Interviewer: The target is ribose-5-phosphate isomerase A from Methylorubrum populi.

Target sequence: MSAPDLKRAAAERAIPLVEDGMRLGIGTGSTAAAFIALLGERVRAGLTVTGVPTSEATRIACEREGIPLATLEELPELDLTIDGADEVDGNLRLIKGGGAALLREKIVAAASRRMVVIADASKRVETLGAFPLPVEVNLFGIGATTRAVEAAVAAAGCIGEIVRRLDKAGQPVLTDGGHALLDLRLGRIPDPEALSARLWAVPGVVEHGLFLGIADAAILAAAEGDQAVVSVLGRL

Starting minibinder: SDAERALRRFYFRRQFELRREYLSLIAENPDLSPELREAAFQIFAGALASLLPVYLEVKRELREEERRRAAQ

This is the structural model for those sequences.
């Protein structure tokens, strides 16, 4: 007997939100990949949409599925973004950026009328921060920027190790935008808005993984025995 | 709706403007004391904090109005 496919279940619940003619922001990560596969089935069956991908990985997956794509320059205003999250709290605050796409994800979500998160229920937390918080930083002056981020973390009442993200080969990760990533291993972020403001005050920070005031709803799938049960935070 | 998109664009633009003003202030005044830098930060953070609850309330009201019109 196999465990239920929670990523697919969450993605399946998101599909009815997509209407003909929509301009769609399409997220990055494993749950987004499940959504892309399901969306591709609908497009091949006649659904008319245009997608804006949040990463090169997403662009390739969408092309493989036959989903028509545009750039954000071509479609600067979107109707709906569907994306995953590394954590979601009870107030629809998110941590994102485990997939190294947080900047494009935030830009695309901000250009959308609505953002809906899809995730398995293990991503639902009371307090953000168990997942390391990604911070995208400019390469120029990265040492000075890292020290300023350390100070920002302390000023926001957080404690933790700051680690520059490495790829599988042990080389520093470069994002699609040509930036580095710092992973902030904080454990707990009691005041995400305070931390966000402190991080934004650092000149070398491009963006960070706290998505505050951006998500409108989250579709969460949990296992109940052999079945997936879907719940919704916020309003679809 | 066009109104919801306009509101979202306005909100994000205001945040960007606030951040840019703060960063310019710090860059142009490297000799600010730690106390004055913290005061400038508190002005910036307070401005951001005042935007969010208003944005969320107006967004909620716009979505409620859309639902009412759809039910007619």
């Amino acid at each position: 007997m196999s465990a239920p496919d929670l990523k697919r279940a969450a993605a399946e619940r998101a599909i009815p939100l997509v209407e003909d003619g929509m301009r769609l922001g399409i997220g990055t990560g494993s749950t987004a990949a499940a959504f892309i596969a399901l969306l591709g089935e609908r497009v091949r069956a006649g659904l008319t949409v245009t997608g804006v991908p949040t990463s090169e990985a997403t662009r390739i997956a969408c092309e493989r599925e036959g989903i028509p794509l545009a750039t954000l320059e071509e479609l600067p205003e979107l109707d709906l973004t569907i994306d995953g999250a590394d954590e979601v709290d009870g107030n629809l605050r998110l941590i994102k950026g485990g997939g190294a796409a947080l900047l494009r994800e935030k830009i695309v979500a901000a250009a959308s009328r609505r953002m809906v998160v899809i995730a398995d229920a293990s991503k639902r937390v009371e307090t953000l921060g168990a997942f390391p918080l990604p911070v995208e930083v400019n390469l120029f002056g990265i040492g000075a920027t890292t020290r300023a981020v350390e100070a920002a973390v302390a000023a926001a009442g957080c404690i933790g190790e700051i680690v520059r993200r490495l790829d599988k080969a042990g080389q520093p990760v470069l994002t699609d935008g040509g930036h580095a990533l710092l992973d902030l291993r904080l454990g707990r972020i009691p005041d995400p808005e305070a931390l966000s403001a402190r991080l934004w005050a650092v000149p070398g920070v491009v963006e960070h993984g706290l998505f505050l005031g951006i998500a409108d709803a989250a579709i969460l799938a949990a296992a109940e025995g052999d079945q997936a049960v879907v719940s919704v935070l916020g309003r679809l | 709706s066009d109104a919801e998109r306009a509101l979202r664009r306005f909100y994000f633009r205001r945040q960007f403007e606030l951040r840019r003003e703060y960063l310019s202030l710090i860059a142009e005044n490297p000799d600010l004391s730690p106390e004055l830098r913290e005061a400038a930060f508190q002005i910036f953070a307070g401005a951001l904090a005042s935007l969010l609850p208003v944005y969320l309330e107006v967004k909620r009201e716009l979505r409620e109005e859309e639902r009412r019109r759809a039910a007619q």

Designer: Every structure here is modeled, so each binding effect is a prediction rather than a measurement.

Interviewer: Is it true that L23F would leave predicted binding unaffected?

Designer: No, it would drop sharply. Leu23, in the binder's first helix, rests against the target's Ala201 and Pro203. With phenylalanine the complex cannot be modeled reliably, perhaps because the ring is too bulky. The starting design remains the current lead.

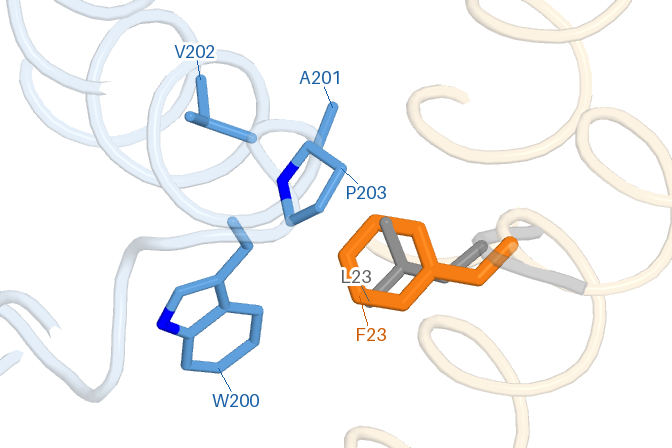
L23F near target Ala201 and Pro203, with the old side chain gray, the new one orange and target residues blue. Here and below, any dashes link polar atoms that lie close in one sampled model; a bond that most other predictions lack is treated as absent in the text.

Interviewer: Judge the R8W and F12Y variant: does predicted binding drop?

Designer: Yes, it drops, and the pose becomes uncertain. In the first helix, Arg8 hydrogen-bonds to the target's backbone at Ala109, Ala110, Ser112 and Ile214, while Phe12 lies against Ala110 and Ile214. Tryptophan probably cannot reproduce those bonds, though tyrosine's added hydroxyl may also matter.

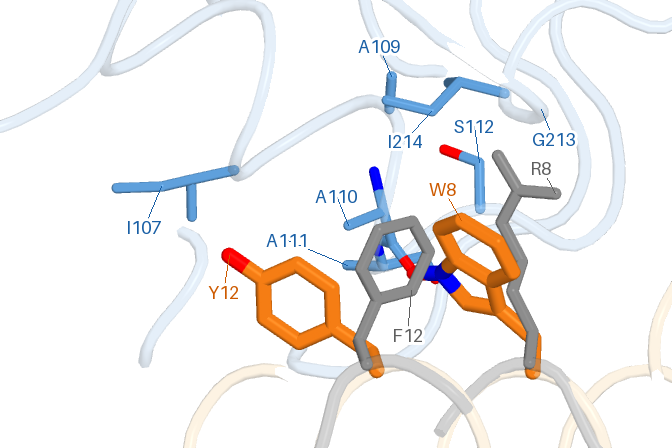
R8W and F12Y near target Ala109, Ala110, Ser112 and Ile214.

Interviewer: Identify the predicted impact of Y22K, K59R and R63V.

Designer: Binding strength decreases greatly, with no dependable pose. Tyr22, in the first helix, covers the target's Ala201. In the second, Lys59 pairs with the target's Asp216, and Arg63 leans on its Arg114. Losing the aromatic cover could hurt, but the effects cannot be separated.

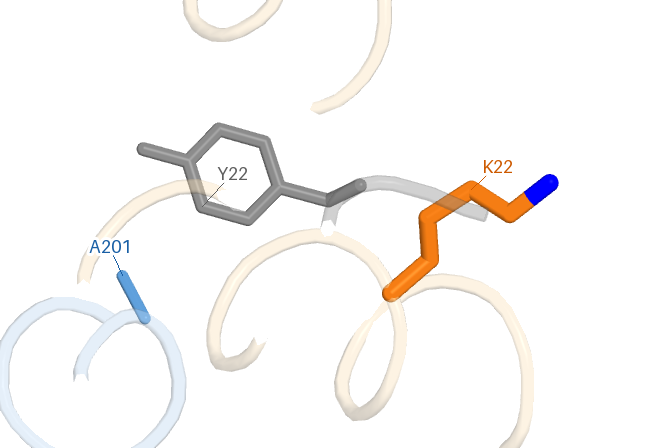
Y22K near target Ala201, with the variant laid onto the earlier pose.

Interviewer: Would F44M with R67K leave predicted binding unaffected?

Designer: No, it would fall steeply, leaving the binder's placement in doubt. In the second helix, Phe44 meets the target's Trp200 and Arg67 touches its Arg235. Lysine keeps the charge, so I suspect flexible methionine is a poor replacement for the ring, though neither is isolated.

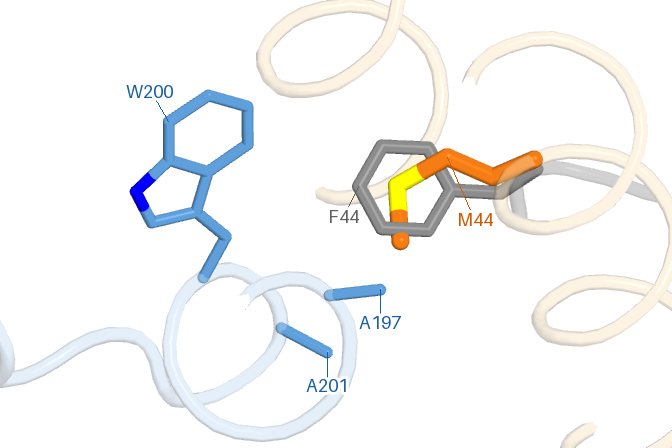
F44M near target Ala197, Trp200 and Ala201.

Interviewer: Judge R8K with F12A: does predicted binding drop?

Designer: No, it holds about steady. Lys8 keeps the hydrogen bonds to the target's Ala109 and Ser112 backbone, while Ala12 gives up phenylalanine's contacts. The binder's Arg63 gains a bond to the target's Arg113 backbone. A long, positive donor seems adequate at position 8, but neither substitution is kept.

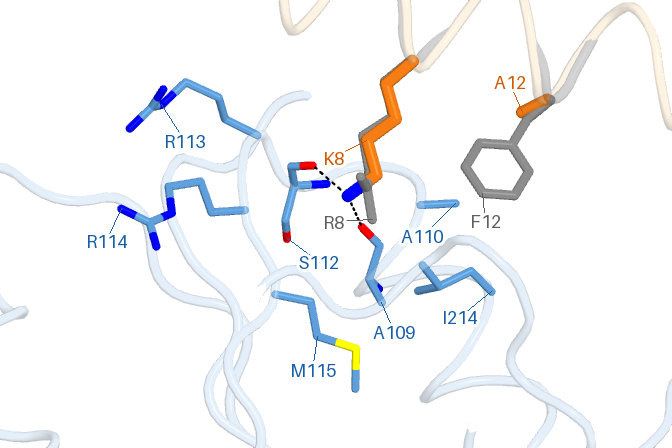
R8K and F12A near target Ala109, Ala110, Ser112 and Ile214.

Interviewer: What is the predicted impact of E4P with R19F?

Designer: Binding strength decreases sharply, and no trustworthy pose emerges. In the first helix, Glu4 forms a salt bridge with the target's Arg113. Arg19 lies against the target's Trp200 and hydrogen-bonds to the backbone there and at Val202 and Val205. Neither new side chain can supply those polar interactions.

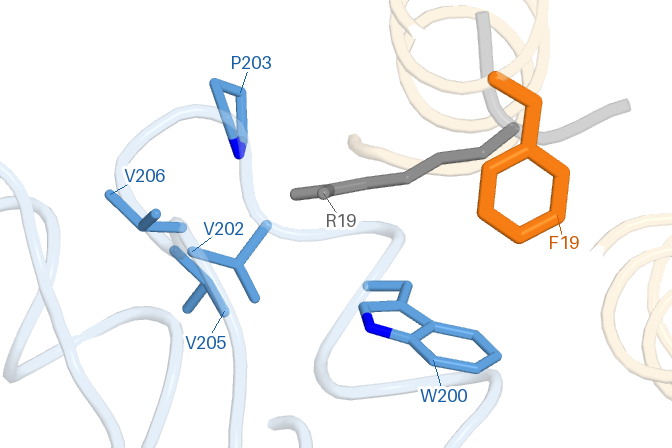
R19F near target Trp200, Val202 and Val205.

Interviewer: Is it true that Y22W with L23E would leave predicted binding unaffected?

Designer: No, it would drop heavily, and the pose is unreliable. Both original residues cover the target's Ala201, with Leu23 also reaching Pro203. This nonpolar patch probably disfavors a charge, and tryptophan may be too large.

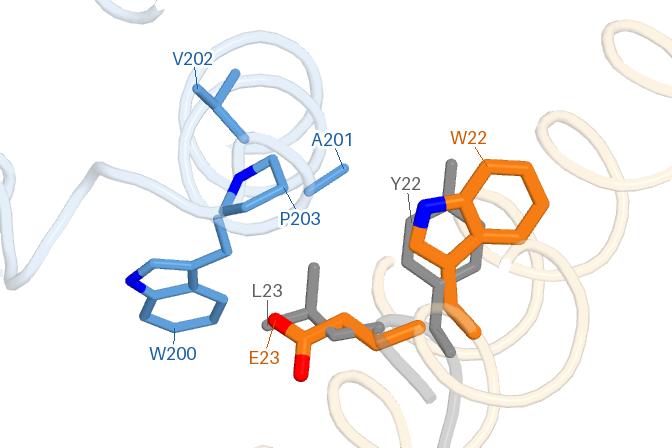
Y22W and L23E near target Ala201 and Pro203.

Interviewer: Judge A3P: does predicted binding drop?

Designer: No, it climbs greatly. Position 3 begins the first helix, and neither residue holds a steady target contact. Nearby, the binder's Asp2 and Glu4 gain salt bridges to the target's Arg113 and Arg114 respectively, and Arg5 bonds to the target's Leu78 backbone. Proline suits a helix's start and may steady these neighbors. This becomes the current lead.

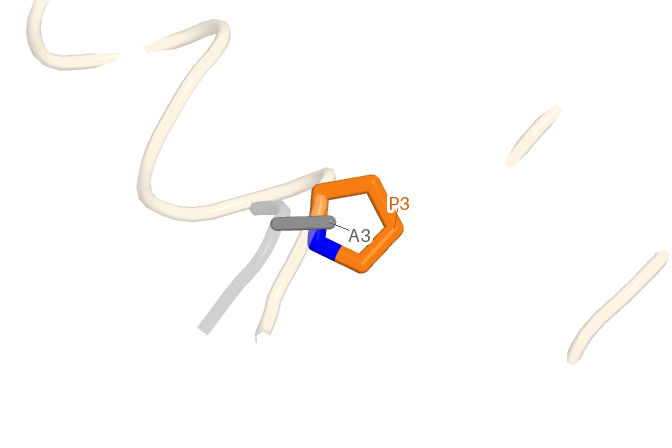
A3P, with no target residue close enough to draw.

Interviewer: Identify the predicted impact of Y55R.

Designer: Binding strength decreases greatly. Tyrosine and arginine alike only graze the target's Gly213 from the second helix. The binder's Glu4 loses its bridge to the target's Arg114, and Arg5 and Arg8 lose bonds to the target's Leu78 and Ala109 backbone. The effect may be indirect, since the local contact explains little.

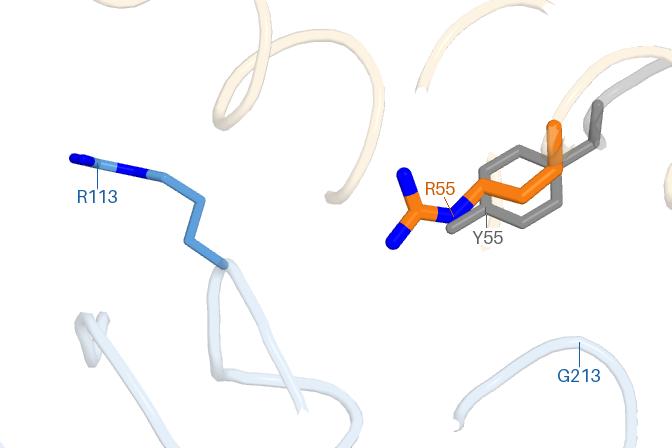
Y55R near target Arg113 and Gly213.

Interviewer: Would E4L, L52Q and Y55R together leave predicted binding unaffected?

Designer: No, it would fall far. Leu4 loses glutamate's bridges to the target's Arg113 and Arg114, and Gln52, in the second helix, loses leucine's contact with the target's Glu193. Arg55 now bonds to the target's Gly213 backbone, but it is already costly alone, so the others' share is unclear.

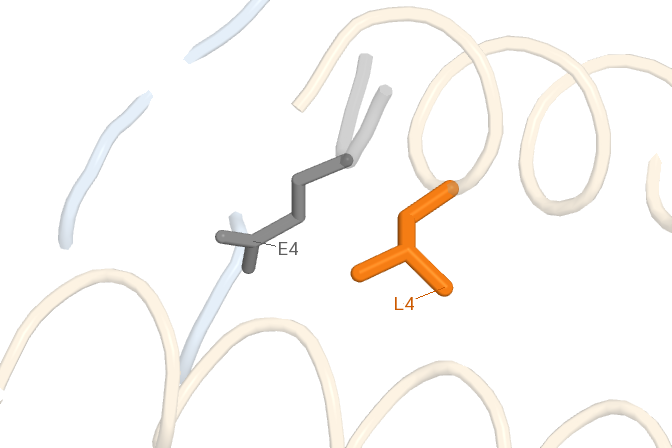
E4L, with the old binder laid onto the new pose and no target residue close enough to draw.

Interviewer: Judge R9Q with L52Q: does predicted binding drop?

Designer: No, it climbs. In the first helix, Gln9 replaces arginine's salt bridge to the target's Glu77 with a hydrogen bond. Gln52 this time hydrogen-bonds to the target's Glu193, plausibly suiting a carboxylate better than leucine does. Either could account for the gain, and both enter the current lead.

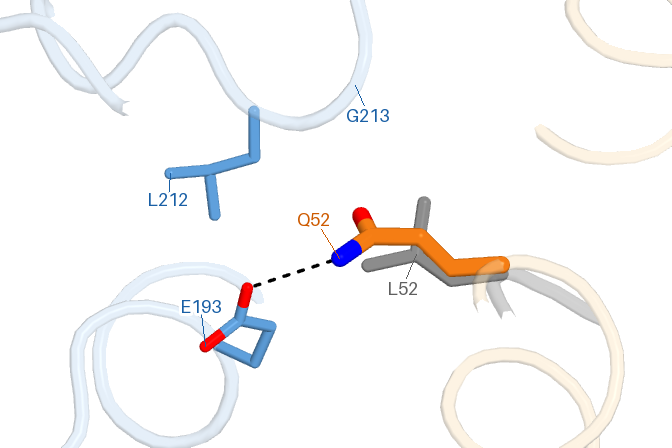
L52Q near target Glu193, Leu212 and Gly213.

Interviewer: What is the predicted impact of E4L, F12A and R63E?

Designer: Binding strength decreases. Leu4 still touches the target's Arg113 but forms no salt bridges, and Ala12 loses the target's Ala110 and Ile214. Glu63 pairs with the target's Arg114, yet sits near its negative Asp216 and gives up a bond to its Leu236 backbone. The losses apparently outweigh the new pairing.

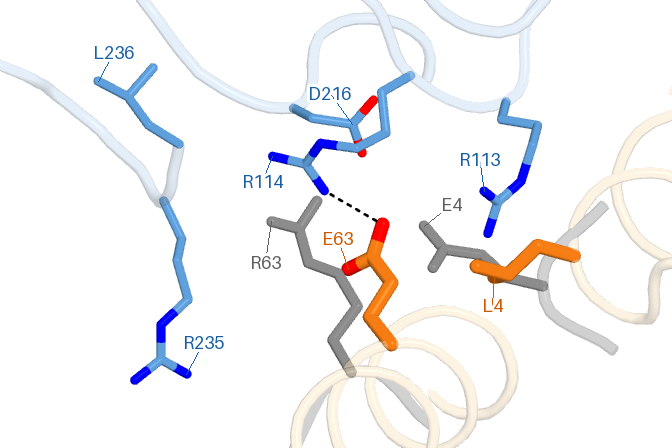
R63E and E4L near target Arg113, Arg114, Asp216 and Leu236.

Interviewer: Is it true that F44Y with R63I would leave predicted binding unaffected?

Designer: No, it would drop sharply. Tyr44 adds a hydrogen bond to the target's Ala197 backbone but loses phenylalanine's contact with Trp200. Ile63 still touches the target's Arg114 but no longer bonds to its Leu236 backbone. Either loss could be responsible.

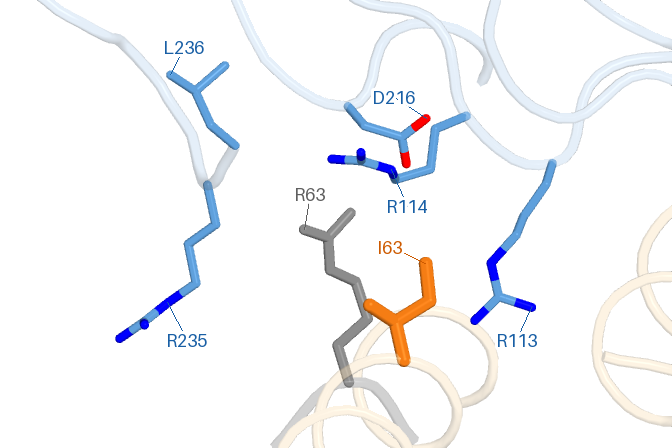
R63I near target Arg114, Asp216 and Leu236.

Interviewer: Judge D2Q, R5W and A45I: does predicted binding drop?

Designer: Yes, steeply. Gln2, in the opening loop, loses aspartate's bridge to the target's Arg113. Trp5 lies against the target's Pro76, Glu77 and Ala111 and bonds to Glu77, but forfeits arginine's links to Asp79 and Leu78. Ile45, in the second helix, sits more closely on the target's Ala197. The added packing seems a poor trade for the charge pairs.

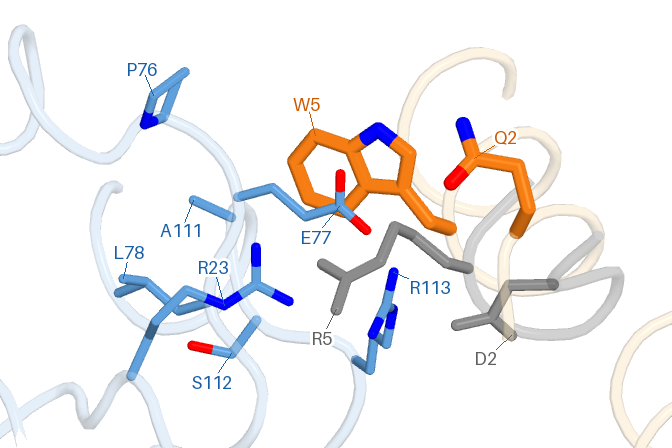
R5W and D2Q near target Pro76, Glu77, Leu78 and Arg113.

Interviewer: Identify the predicted impact of F16M, E28R and V54A.

Designer: Binding strength increases. Positions 16 and 28 are in the first helix and 54 is in the second. None steadily touches the target before or after, so contacts do not explain the gain. All three join the current lead.

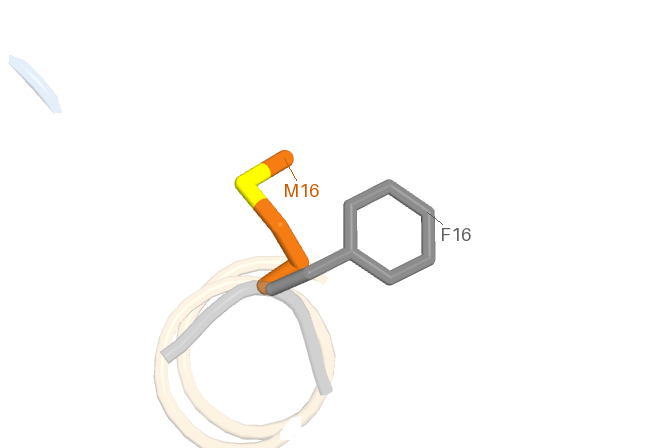
F16M, with no target residue close enough to draw.

Interviewer: Would R8Y, Q15L and R19L leave predicted binding unaffected?

Designer: No, it would fall sharply, with no credible pose. Gln15, in the first helix, lies against the target's Trp200. Arg8 and Arg19 both hydrogen-bond to the target's backbone, and Arg8 also pairs with its Asp216. Removing both arginines is the likeliest cause.

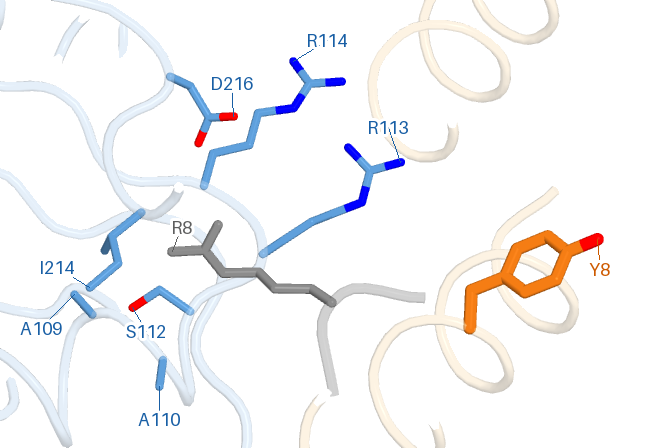
R8Y near target Ala109, Ser112, Ile214 and Asp216, with the variant laid onto the earlier pose.

Interviewer: Judge R8Q, Q15M and E66Y: does predicted binding drop?

Designer: Yes, it drops. Gln8 retains only the bond to the target's Ser112 backbone, while Met15 preserves the contact with its Trp200. Tyr66, in the second helix, loses glutamate's bridges to the target's Arg113 and Arg114. The missing charges at 8 and 66 probably matter most.

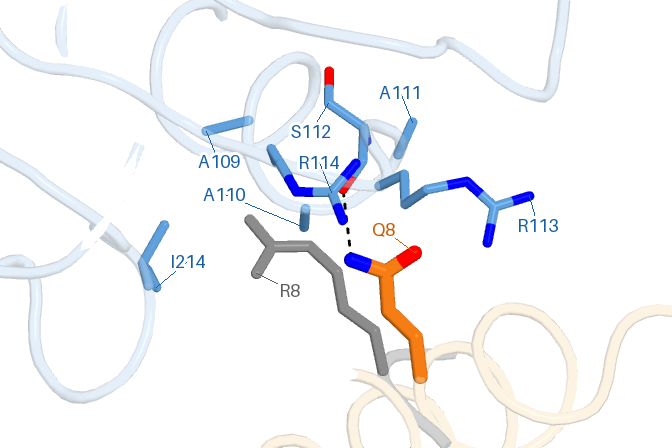
R8Q near target Ala109, Ser112, Arg113 and Ile214.

Interviewer: Which design is best overall?

Designer: The current lead, carrying A3P, R9Q, F16M, E28R, L52Q and V54A. It has a confidently modeled interface and is predicted to bind far better than the start.

Final sequence: SDPERALRQFYFRRQMELRREYLSLIARNPDLSPELREAAFQIFAGALASLQPAYLEVKRELREEERRRAAQ

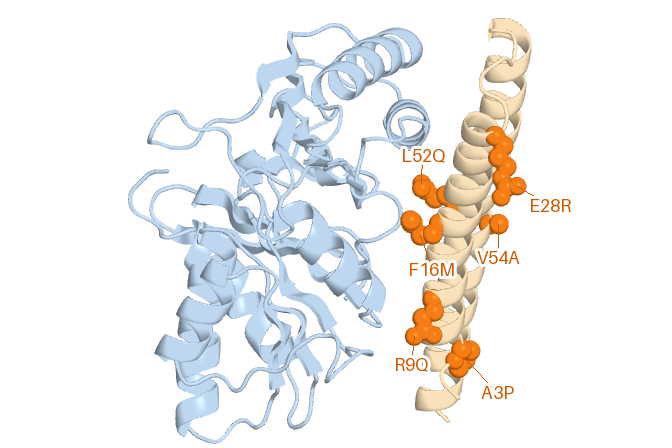
The whole final complex, with the target pale blue, the binder pale orange and side chains that differ from the start as orange spheres.

Interviewer: What does this target want from a binder?

Designer: The predictions favor long, positive hydrogen-bond donors facing its backbone: Arg8, or possibly lysine, at the target's Ala109 and Ser112, and Arg19 at its Trp200 to Val206 stretch. They favor nonpolar cover for the target's Ala197, Trp200, Ala201 and Pro203, supplied by Tyr22, Leu23, Phe41, Phe44 and Leu48.

Around these, the binder's acidic Asp2, Glu4 and Glu66 meet the target's Arg113 and Arg114, while Arg5, Gln9 and Gln52 meet its acidic Glu77, Asp79 and Glu193. Proline is favored at position 3, where the helix begins.

The clearest things to avoid are phenylalanine at 23 and arginine at 55. Less certainly, since those substitutions come in groups, the predictions disfavor aromatic residues at 8, hydrophobic ones at 19, replacing Phe44 or Arg63, and trading salt bridges for bulk.